Researcher: The site on this target is awkward chemically. Greasy patches (Val52, Val77, Pro78, Ile98, Val124) lie in loops among polar and acidic residues such as Asp75, Ser76, Asp123 and His125. A binder has to cover the first without stranding the second. The target is an EfeO-type cupredoxin-like domain-containing protein, perhaps shown here as only one domain.

Target sequence: MTAAPATASPTVAVTDTPAPTETSAPVTETATPSPTNGGGQSVTIDLVAENVAFDTGTLTVPSGAEVTVSFDNRDSVPHNLAVYETVSADNPVFVGEIFSGPAQMTYTFTAPGEPGIYFFRCDVHPQQMTGDFIVE

The binder is a nanobody, numbered straight along its chain.

Starting nanobody: QVQLVESGGGLVQAGGSLRLSCTASGRTDIIDEMAWFRQAPGKEREFLATVNLDTDKTYYMDSVKGRFTISRDKGKNTVYLQMDSLKPEDTAVYYCTAYALSDGLKEYWGQGTQVTVSS

Co-folded model of the target and the binder:
């Protein structure tokens, strides 16, 4: 029985539509029909940093989606969200502004068009705060 | 406990330089990161720069990048902020902070040192 951590990546509600829906959940693994690279869905992710840790090790978005991350830094130390093509961090997808907390920041960026497993981290704490950024 | 003492503040003319120091004492073995903040009159506290004490990696806010340099002296548990090309808008109380990251976040703050930049 898969105690599916897939529940950690719920289906994204389309945020361009002003539907009164609970949409605070992270992105979903299911998006049918998946849009093409240019067709972009909008996804909203709630991400928390606390005790020098992200609240999840996995973020999942549709290929080419417009991603909005509501980032809640509950620590006083600075954090950001940065997404890279690989763990070497040589090729950024998105590098968010570093800010200290307690505070919130909204990041927006376009997800890669090519499906695959990408890498996210806090640039200030790359040893402690990492995860997989999954593009489907 | 960890105590932080800042020094090096003062009055300087625009275009001048100052070097702030922050010395940690007490249980300095638990400190993983040190940073500088400032607070100008009537403004919120502003993060400036940080240094990771294990890797020596540094980060700077854009407002001070290229003008301010954070550095450290491992033997003295001391972190510095070299401030060059000072402007009147750099006038503020400058605070040193230290962070212990094991077992959750613990933070320590100094009392601050005044920097006044006259035109």

What holds it in place?

Modeller: In the model, the binder's Glu33 in CDR1 hydrogen-bonds to His125. Tyr59 in CDR2 covers Ile98, Asp123 and Val124, while the CDR3 residues Tyr99, Leu101, Leu105 and Glu107 spread over Val52 and Asp75 to Val77. The framework adds Phe37 on Ser100 and Phe47 on Pro78. Poses and binding effects here are a structure prediction model's estimates, presumably reasonable, and not laboratory measurements.

Researcher: Start in CDR2, with lysine 57 to tryptophan. The lysine has no steady contact with the target. What does a large aromatic do there?

Modeller: It is a better predicted binder than the start, and becomes the baseline. Trp57 lies against Pro126, and its side chain hydrogen-bonds to the backbone of Val124. The pose shifts: Leu105 gains a backbone hydrogen bond to Asn51, and Phe37 lets go of Ser100. The likely reason is that a broad ring with one polar group suits a proline beside exposed backbone.

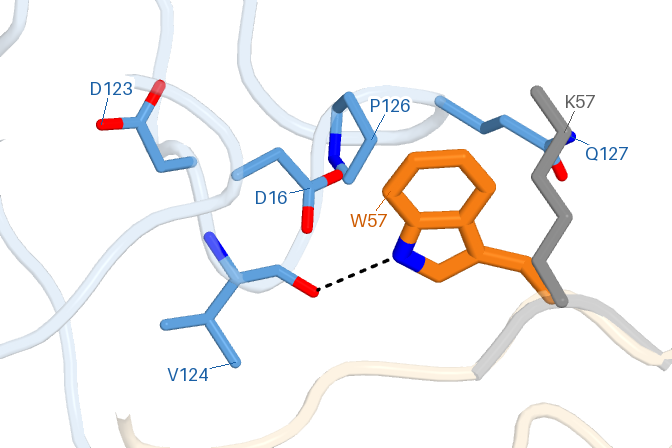
Lysine 57 to tryptophan, near target residues Asp123, Val124 and Pro126, with the old side chain in gray, the new one in orange and the target in blue. Throughout, dashed lines are the polar contacts of just the one model drawn; the description keeps to bonds found in a majority of the models.

Researcher: Next, tyrosine 99 to phenylalanine in CDR3. The tyrosine rests on Val77, and this mutation removes only its hydroxyl.

Modeller: Predicted affinity is about the same, so the baseline stays. Phe99 still rests on Val77, although the pose moves somewhat. The hydroxyl has no listed partner on the target, which probably explains why losing it matters so little.

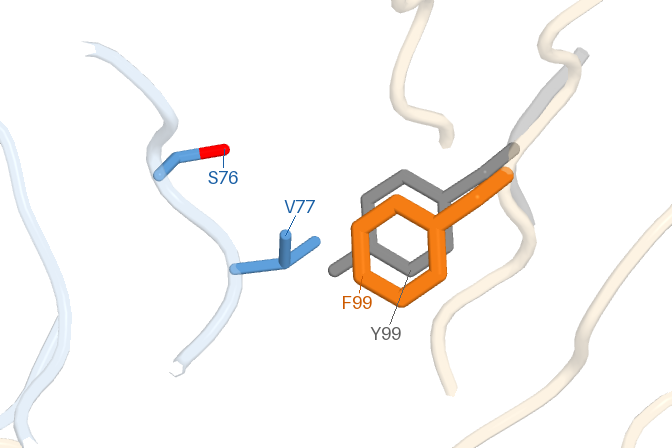
Tyrosine 99 to phenylalanine, beside target residues Ser76 and Val77.

Researcher: Back in CDR2, take tyrosine 59 to histidine. The tyrosine covers Ile98, Asp123 and Val124. Can a smaller, more polar ring do that job?

Modeller: This variant is predicted to weaken binding, and the baseline is kept. His59 reaches only Ile98. Trp57 picks up Val124 as the pose shifts, but that does not rescue the prediction. Histidine is probably too small and too polar to cover this greasy patch.

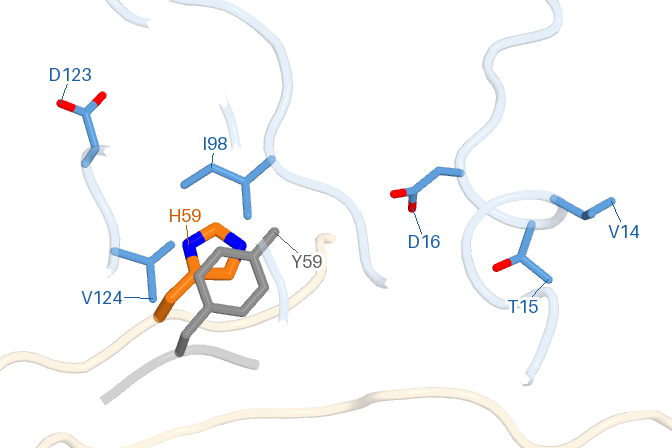
Tyrosine 59 to histidine, with target residues Ile98, Asp123 and Val124.

Researcher: Threonine 55, also in CDR2, sits close to Gln127 with only a marginal contact. What about threonine 55 to lysine?

Modeller: Predicted binding is far weaker, and the baseline does not change. The model cannot place this variant with confidence, so there are no new contacts to interpret. A long, charged chain may simply fit badly where a small one sat, but the contacts cannot confirm that.

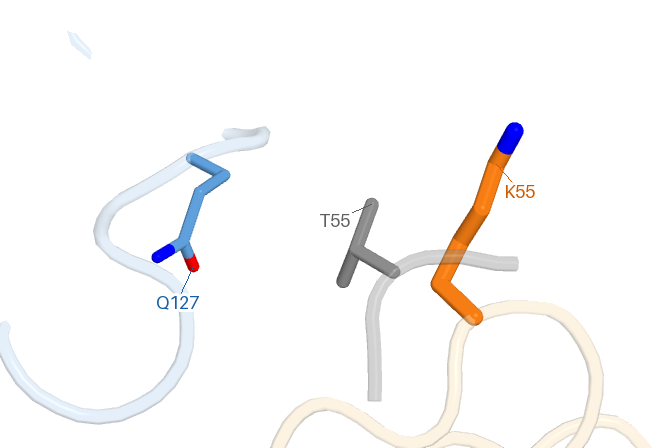
Threonine 55 to lysine, next to target residue Gln127.

Researcher: Now glutamate 107 to serine, late in CDR3. The glutamate hydrogen-bonds to Ser76.

Modeller: The variant scores far below the baseline in the predictions, so the baseline holds. Again the model offers no trustworthy pose. Serine is shorter and uncharged, so it may fail to keep the link to Ser76. Whether that hydrogen bond is itself essential, this variant cannot say.

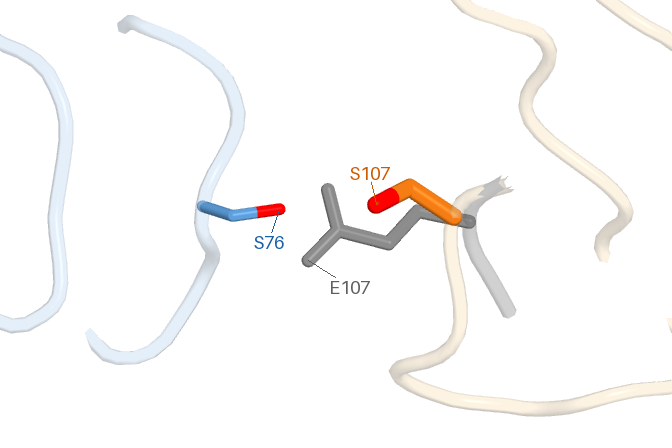
Glutamate 107 to serine, laid onto the earlier design's pose near target residue Ser76.

Researcher: Leucine 101, in the middle of CDR3, packs against Val52. Suppose it is cut back: leucine 101 to alanine.

Modeller: That is expected to reduce affinity, and the baseline remains. Ala101 has no steady contact with the target, and the pose shifts. The plain inference is size: alanine is too small to cover Val52.

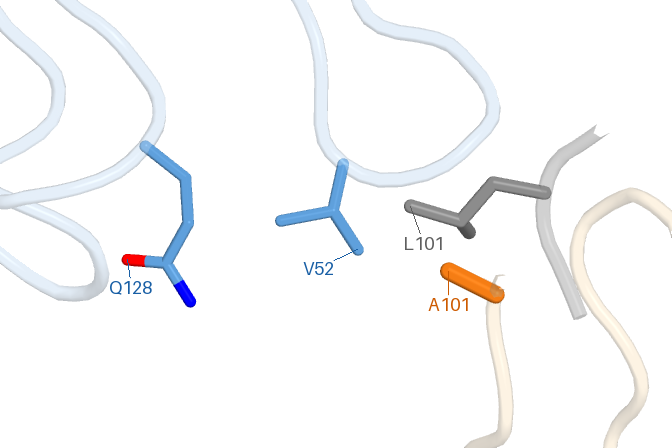
Leucine 101 to alanine, with target residues Val52 and Gln128.

Researcher: In CDR1, glutamate 33 hydrogen-bonds to His125. Consider glutamate 33 to arginine, which reverses the charge.

Modeller: It is a much poorer predicted binder, and the baseline stands. No reliable pose comes with it. Arginine is longer and positively charged, so it probably cannot replace glutamate as a partner for His125, a residue that can itself carry positive charge.

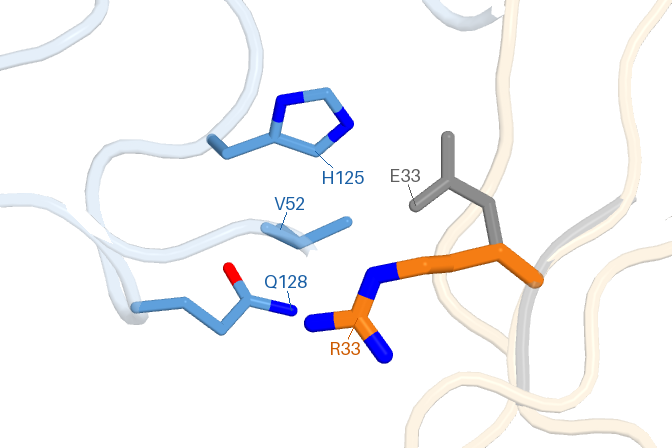
Glutamate 33 to arginine, laid onto the earlier design's pose near target residues Val52, His125 and Gln128.

Researcher: Threonine 50, at the edge of CDR2, only grazes Val124. Would threonine 50 to tryptophan repeat the chemistry seen at 57?

Modeller: At this position, predicted binding is weaker, and the baseline is retained. Trp50 does make contacts: it packs on Val124 and Pro126, and its side chain hydrogen-bonds to the backbone of Val124. But the pose shifts, and Leu105 loses its backbone hydrogen bond to Asn51 while gaining contact with Val52. Perhaps so bulky a ring disturbs neighbouring contacts more than it adds.

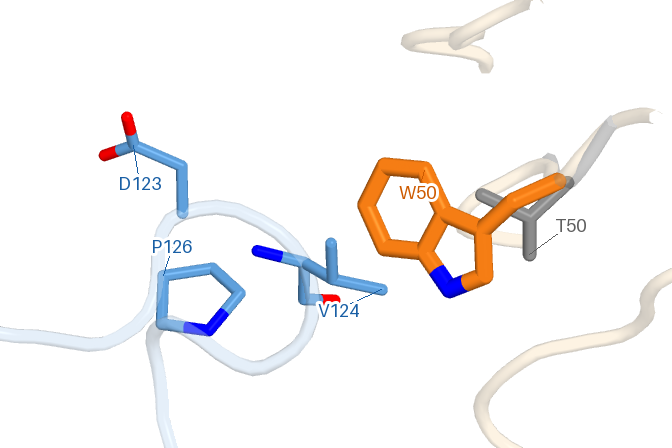
Threonine 50 to tryptophan, with target residues Asp123, Val124 and Pro126.

Researcher: Return to glutamate 33 and its hydrogen bond to His125, this time with glutamate 33 to threonine, which is neutral and short.

Modeller: This is predicted to weaken binding, though less drastically than arginine, and the baseline is unchanged. Thr33 only brushes Val124 and His125. There are gains elsewhere: Asp32 hydrogen-bonds to Gln128, Trp57 packs on Val124 and Tyr99 on Ser76. They do not appear to make up for the lost hydrogen bond at His125.

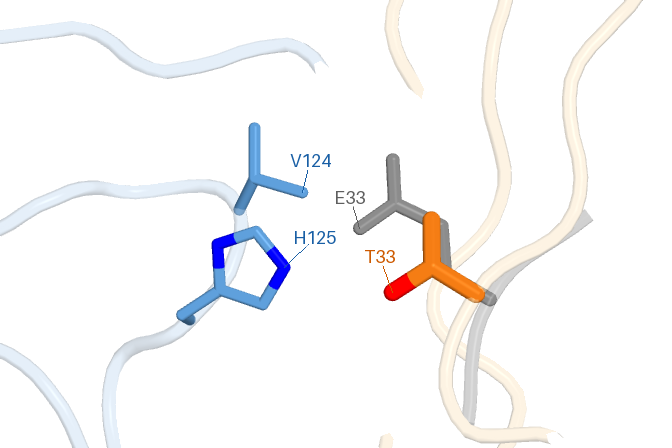
Glutamate 33 to threonine, beside target residues Val124 and His125.

Researcher: Leucine 101 again, packed on Val52. Here the mutation is leucine 101 to tyrosine, a larger and aromatic side chain.

Modeller: It is expected to enhance affinity, and this variant is the new baseline. Tyr101 packs on Val52 just as leucine did, so the contact list alone does not explain the gain. A wider ring may cover more of the surface, which fits the loss seen with alanine.

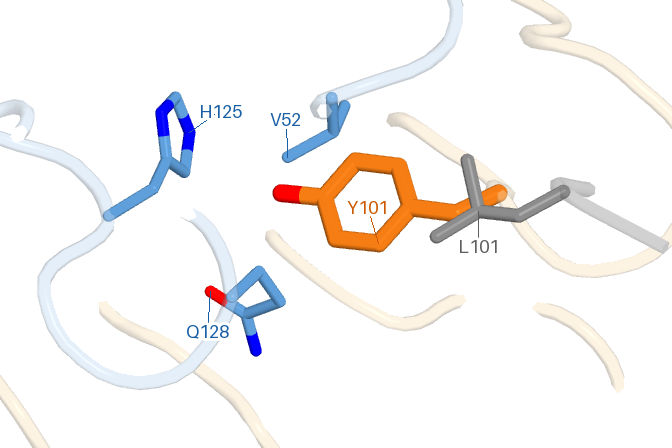
Leucine 101 to tyrosine, with target residues Val52, His125 and Gln128.

Researcher: Leucine 105, in CDR3, packs on Asp75 and Val77, and its backbone hydrogen-bonds to Asn51. With acids nearby, what does leucine 105 to arginine do?

Modeller: The variant scores below the baseline in predicted binding, so the baseline stays. Arg105 does find polar partners: a salt bridge with Glu50, a side-chain hydrogen bond to the backbone of Arg74, and packing on Asn51. Gone are the packing on Asp75 and Val77 and the backbone hydrogen bond. The new polar contacts probably do not repay that loss.

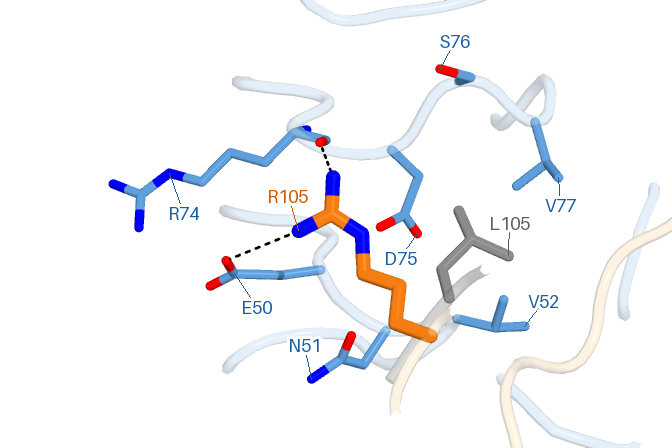
Leucine 105 to arginine, among target residues Glu50, Asn51, Arg74, Asp75 and Val77.

Researcher: Now two mutations together: threonine 58 to phenylalanine in CDR2, and glutamate 107 to asparagine in CDR3. Threonine 58 has no steady contact with the target; glutamate 107 still hydrogen-bonds to Ser76.

Modeller: The pair is a poorer predicted binder, and the baseline is kept. Phe58 finds no steady contact either, and Asn107 barely reaches Ser76. The lost hydrogen bond may contribute, but the two changes are not separated, so neither can be blamed alone.

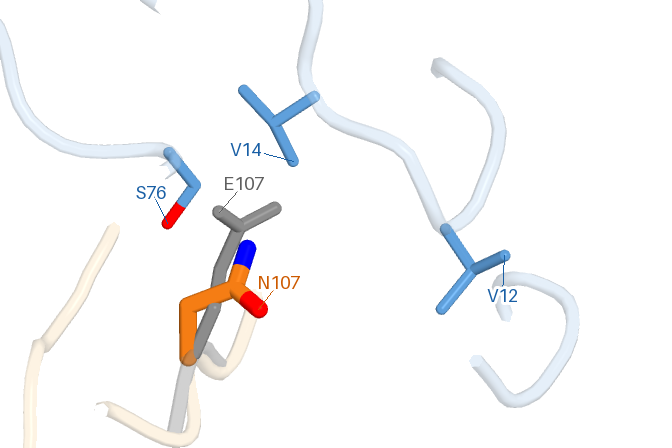
Glutamate 107 to asparagine, from the double variant, near target residues Val12, Val14 and Ser76.

Researcher: Tyrosine 99 still packs on Val77. Phenylalanine kept the ring; tyrosine 99 to serine removes it.

Modeller: Predicted binding is stronger, and this variant becomes the baseline. Ser99 hardly meets Val77, yet as the pose shifts, Tyr101 gains packing on Gln128. One reading is that a small residue at 99 lets the loop settle so that Tyr101 does more. That is an inference from a single gained contact.

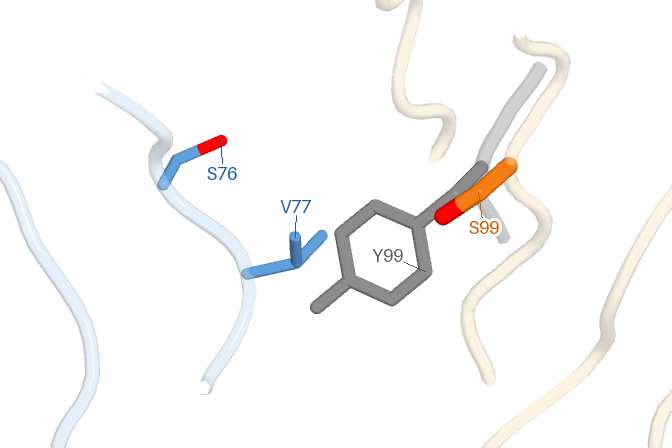
Tyrosine 99 to serine, with target residues Ser76 and Val77.

Researcher: Another pair: tyrosine 59 to leucine and glutamate 107 to valine. Tyrosine 59 packs on Ile98, Asp123 and Val124, and glutamate 107 hydrogen-bonds to Ser76.

Modeller: Together they are predicted to strengthen binding, and the double variant is carried forward as the baseline. Leu59 keeps all three of the tyrosine's contacts, as a greasy side chain plausibly can. Val107 only skims Ser76 and Val77. The side chain of Trp57 now hydrogen-bonds to the backbone of Asp123. How the gain divides between the two mutations is unknown.

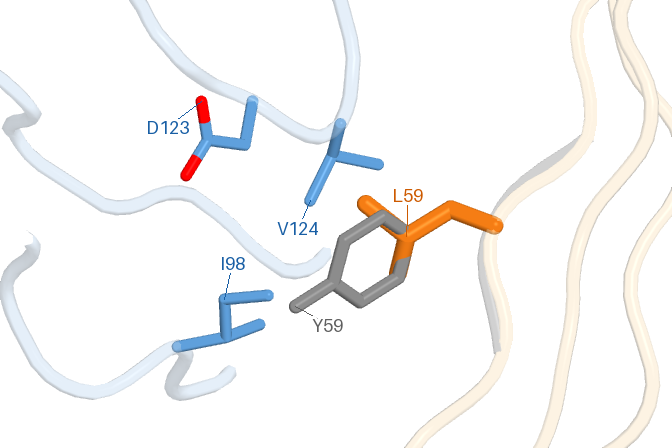
Tyrosine 59 to leucine, from the double variant, with target residues Ile98, Asp123 and Val124.

Researcher: Leucine 105 now packs on Val52, Asp75 and Val77 and keeps its backbone hydrogen bond to Asn51. Try leucine 105 to phenylalanine, greasy but bigger.

Modeller: It is expected to reduce affinity, and the baseline does not move. Phe105 packs on the same three residues and on Asn51, but the backbone hydrogen bond is no longer there. The bulkier ring probably pushes the loop out of the position that allowed it.

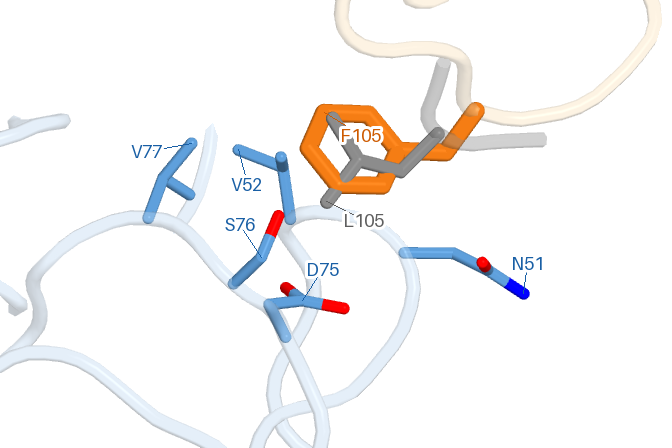
Leucine 105 to phenylalanine, among target residues Asn51, Val52, Asp75 and Val77.

Researcher: One more pair: tryptophan 57 to phenylalanine and leucine 105 to aspartate. Tryptophan 57 packs on Pro126 and hydrogen-bonds to the backbone of Asp123; leucine 105 has the contacts just described.

Modeller: Predicted binding is far weaker, so the baseline stays. Phe57 packs on Val124 and Pro126 but loses the hydrogen bond. Asp105 places a negative charge close to the target's Asp75, where like charges should repel. That repulsion is a plausible cause, though the pair does not show how much each change costs.

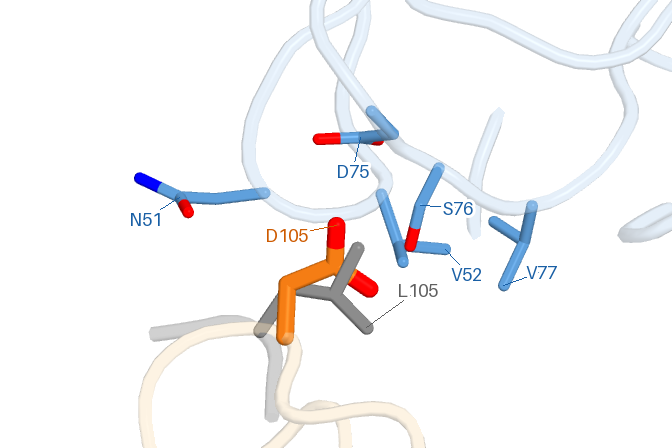
Leucine 105 to aspartate, from the double variant, near target residues Asn51, Val52, Asp75 and Val77.

Researcher: So which design is the overall best, and how does it compare with the start?

Modeller: It is the variant with tryptophan 57, leucine 59, serine 99, tyrosine 101 and valine 107. It is predicted to bind far more strongly than the start, with a confident pose.

Best design: QVQLVESGGGLVQAGGSLRLSCTASGRTDIIDEMAWFRQAPGKEREFLATVNLDTDWTLYMDSVKGRFTISRDKGKNTVYLQMDSLKPEDTAVYYCTASAYSDGLKVYWGQGTQVTVSS

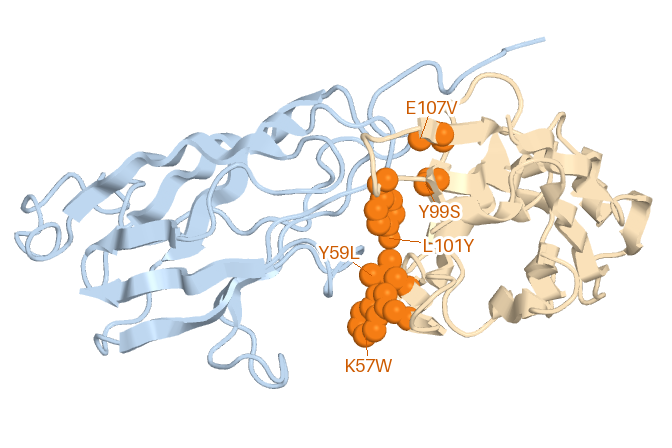
The whole complex of the best design, with the target in pale blue, the binder in pale orange and the side chains that differ from the start as orange spheres.

Researcher: What, then, does this target want from a binder?

Modeller: The predictions favor a greasy surface with a few well-placed polar links. In CDR2, position 57 favors tryptophan, which covers Pro126 and hydrogen-bonds to nearby backbone. Position 59 needs a side chain greasy enough to cover Ile98, Asp123 and Val124; tyrosine and leucine both do this, while histidine falls short. In CDR3, position 101 rewards size over Val52, with tyrosine ahead of leucine and leucine ahead of alanine. Position 105 favors leucine, which fits by Val52, Asp75 and Val77 while its backbone holds Asn51. Arginine and phenylalanine both do worse there, and aspartate appears only in a pair that fares badly.

In CDR1, glutamate 33 is worth keeping for His125, since threonine weakens the prediction and arginine weakens it far more.

Researcher: And what should be avoided?

Modeller: Bulk or charge where a small residue already fits: tryptophan at 50 and lysine at 55 both hurt the prediction. At 99 a large ring is unnecessary, and serine does better. Position 107 stays unsettled. Serine alone is much worse than glutamate, yet valine sits in the best design, having arrived together with leucine 59. The broader lesson is that a new contact is not a gain in itself: tryptophan 50 and arginine 105 both make several, and both are predicted to bind less well.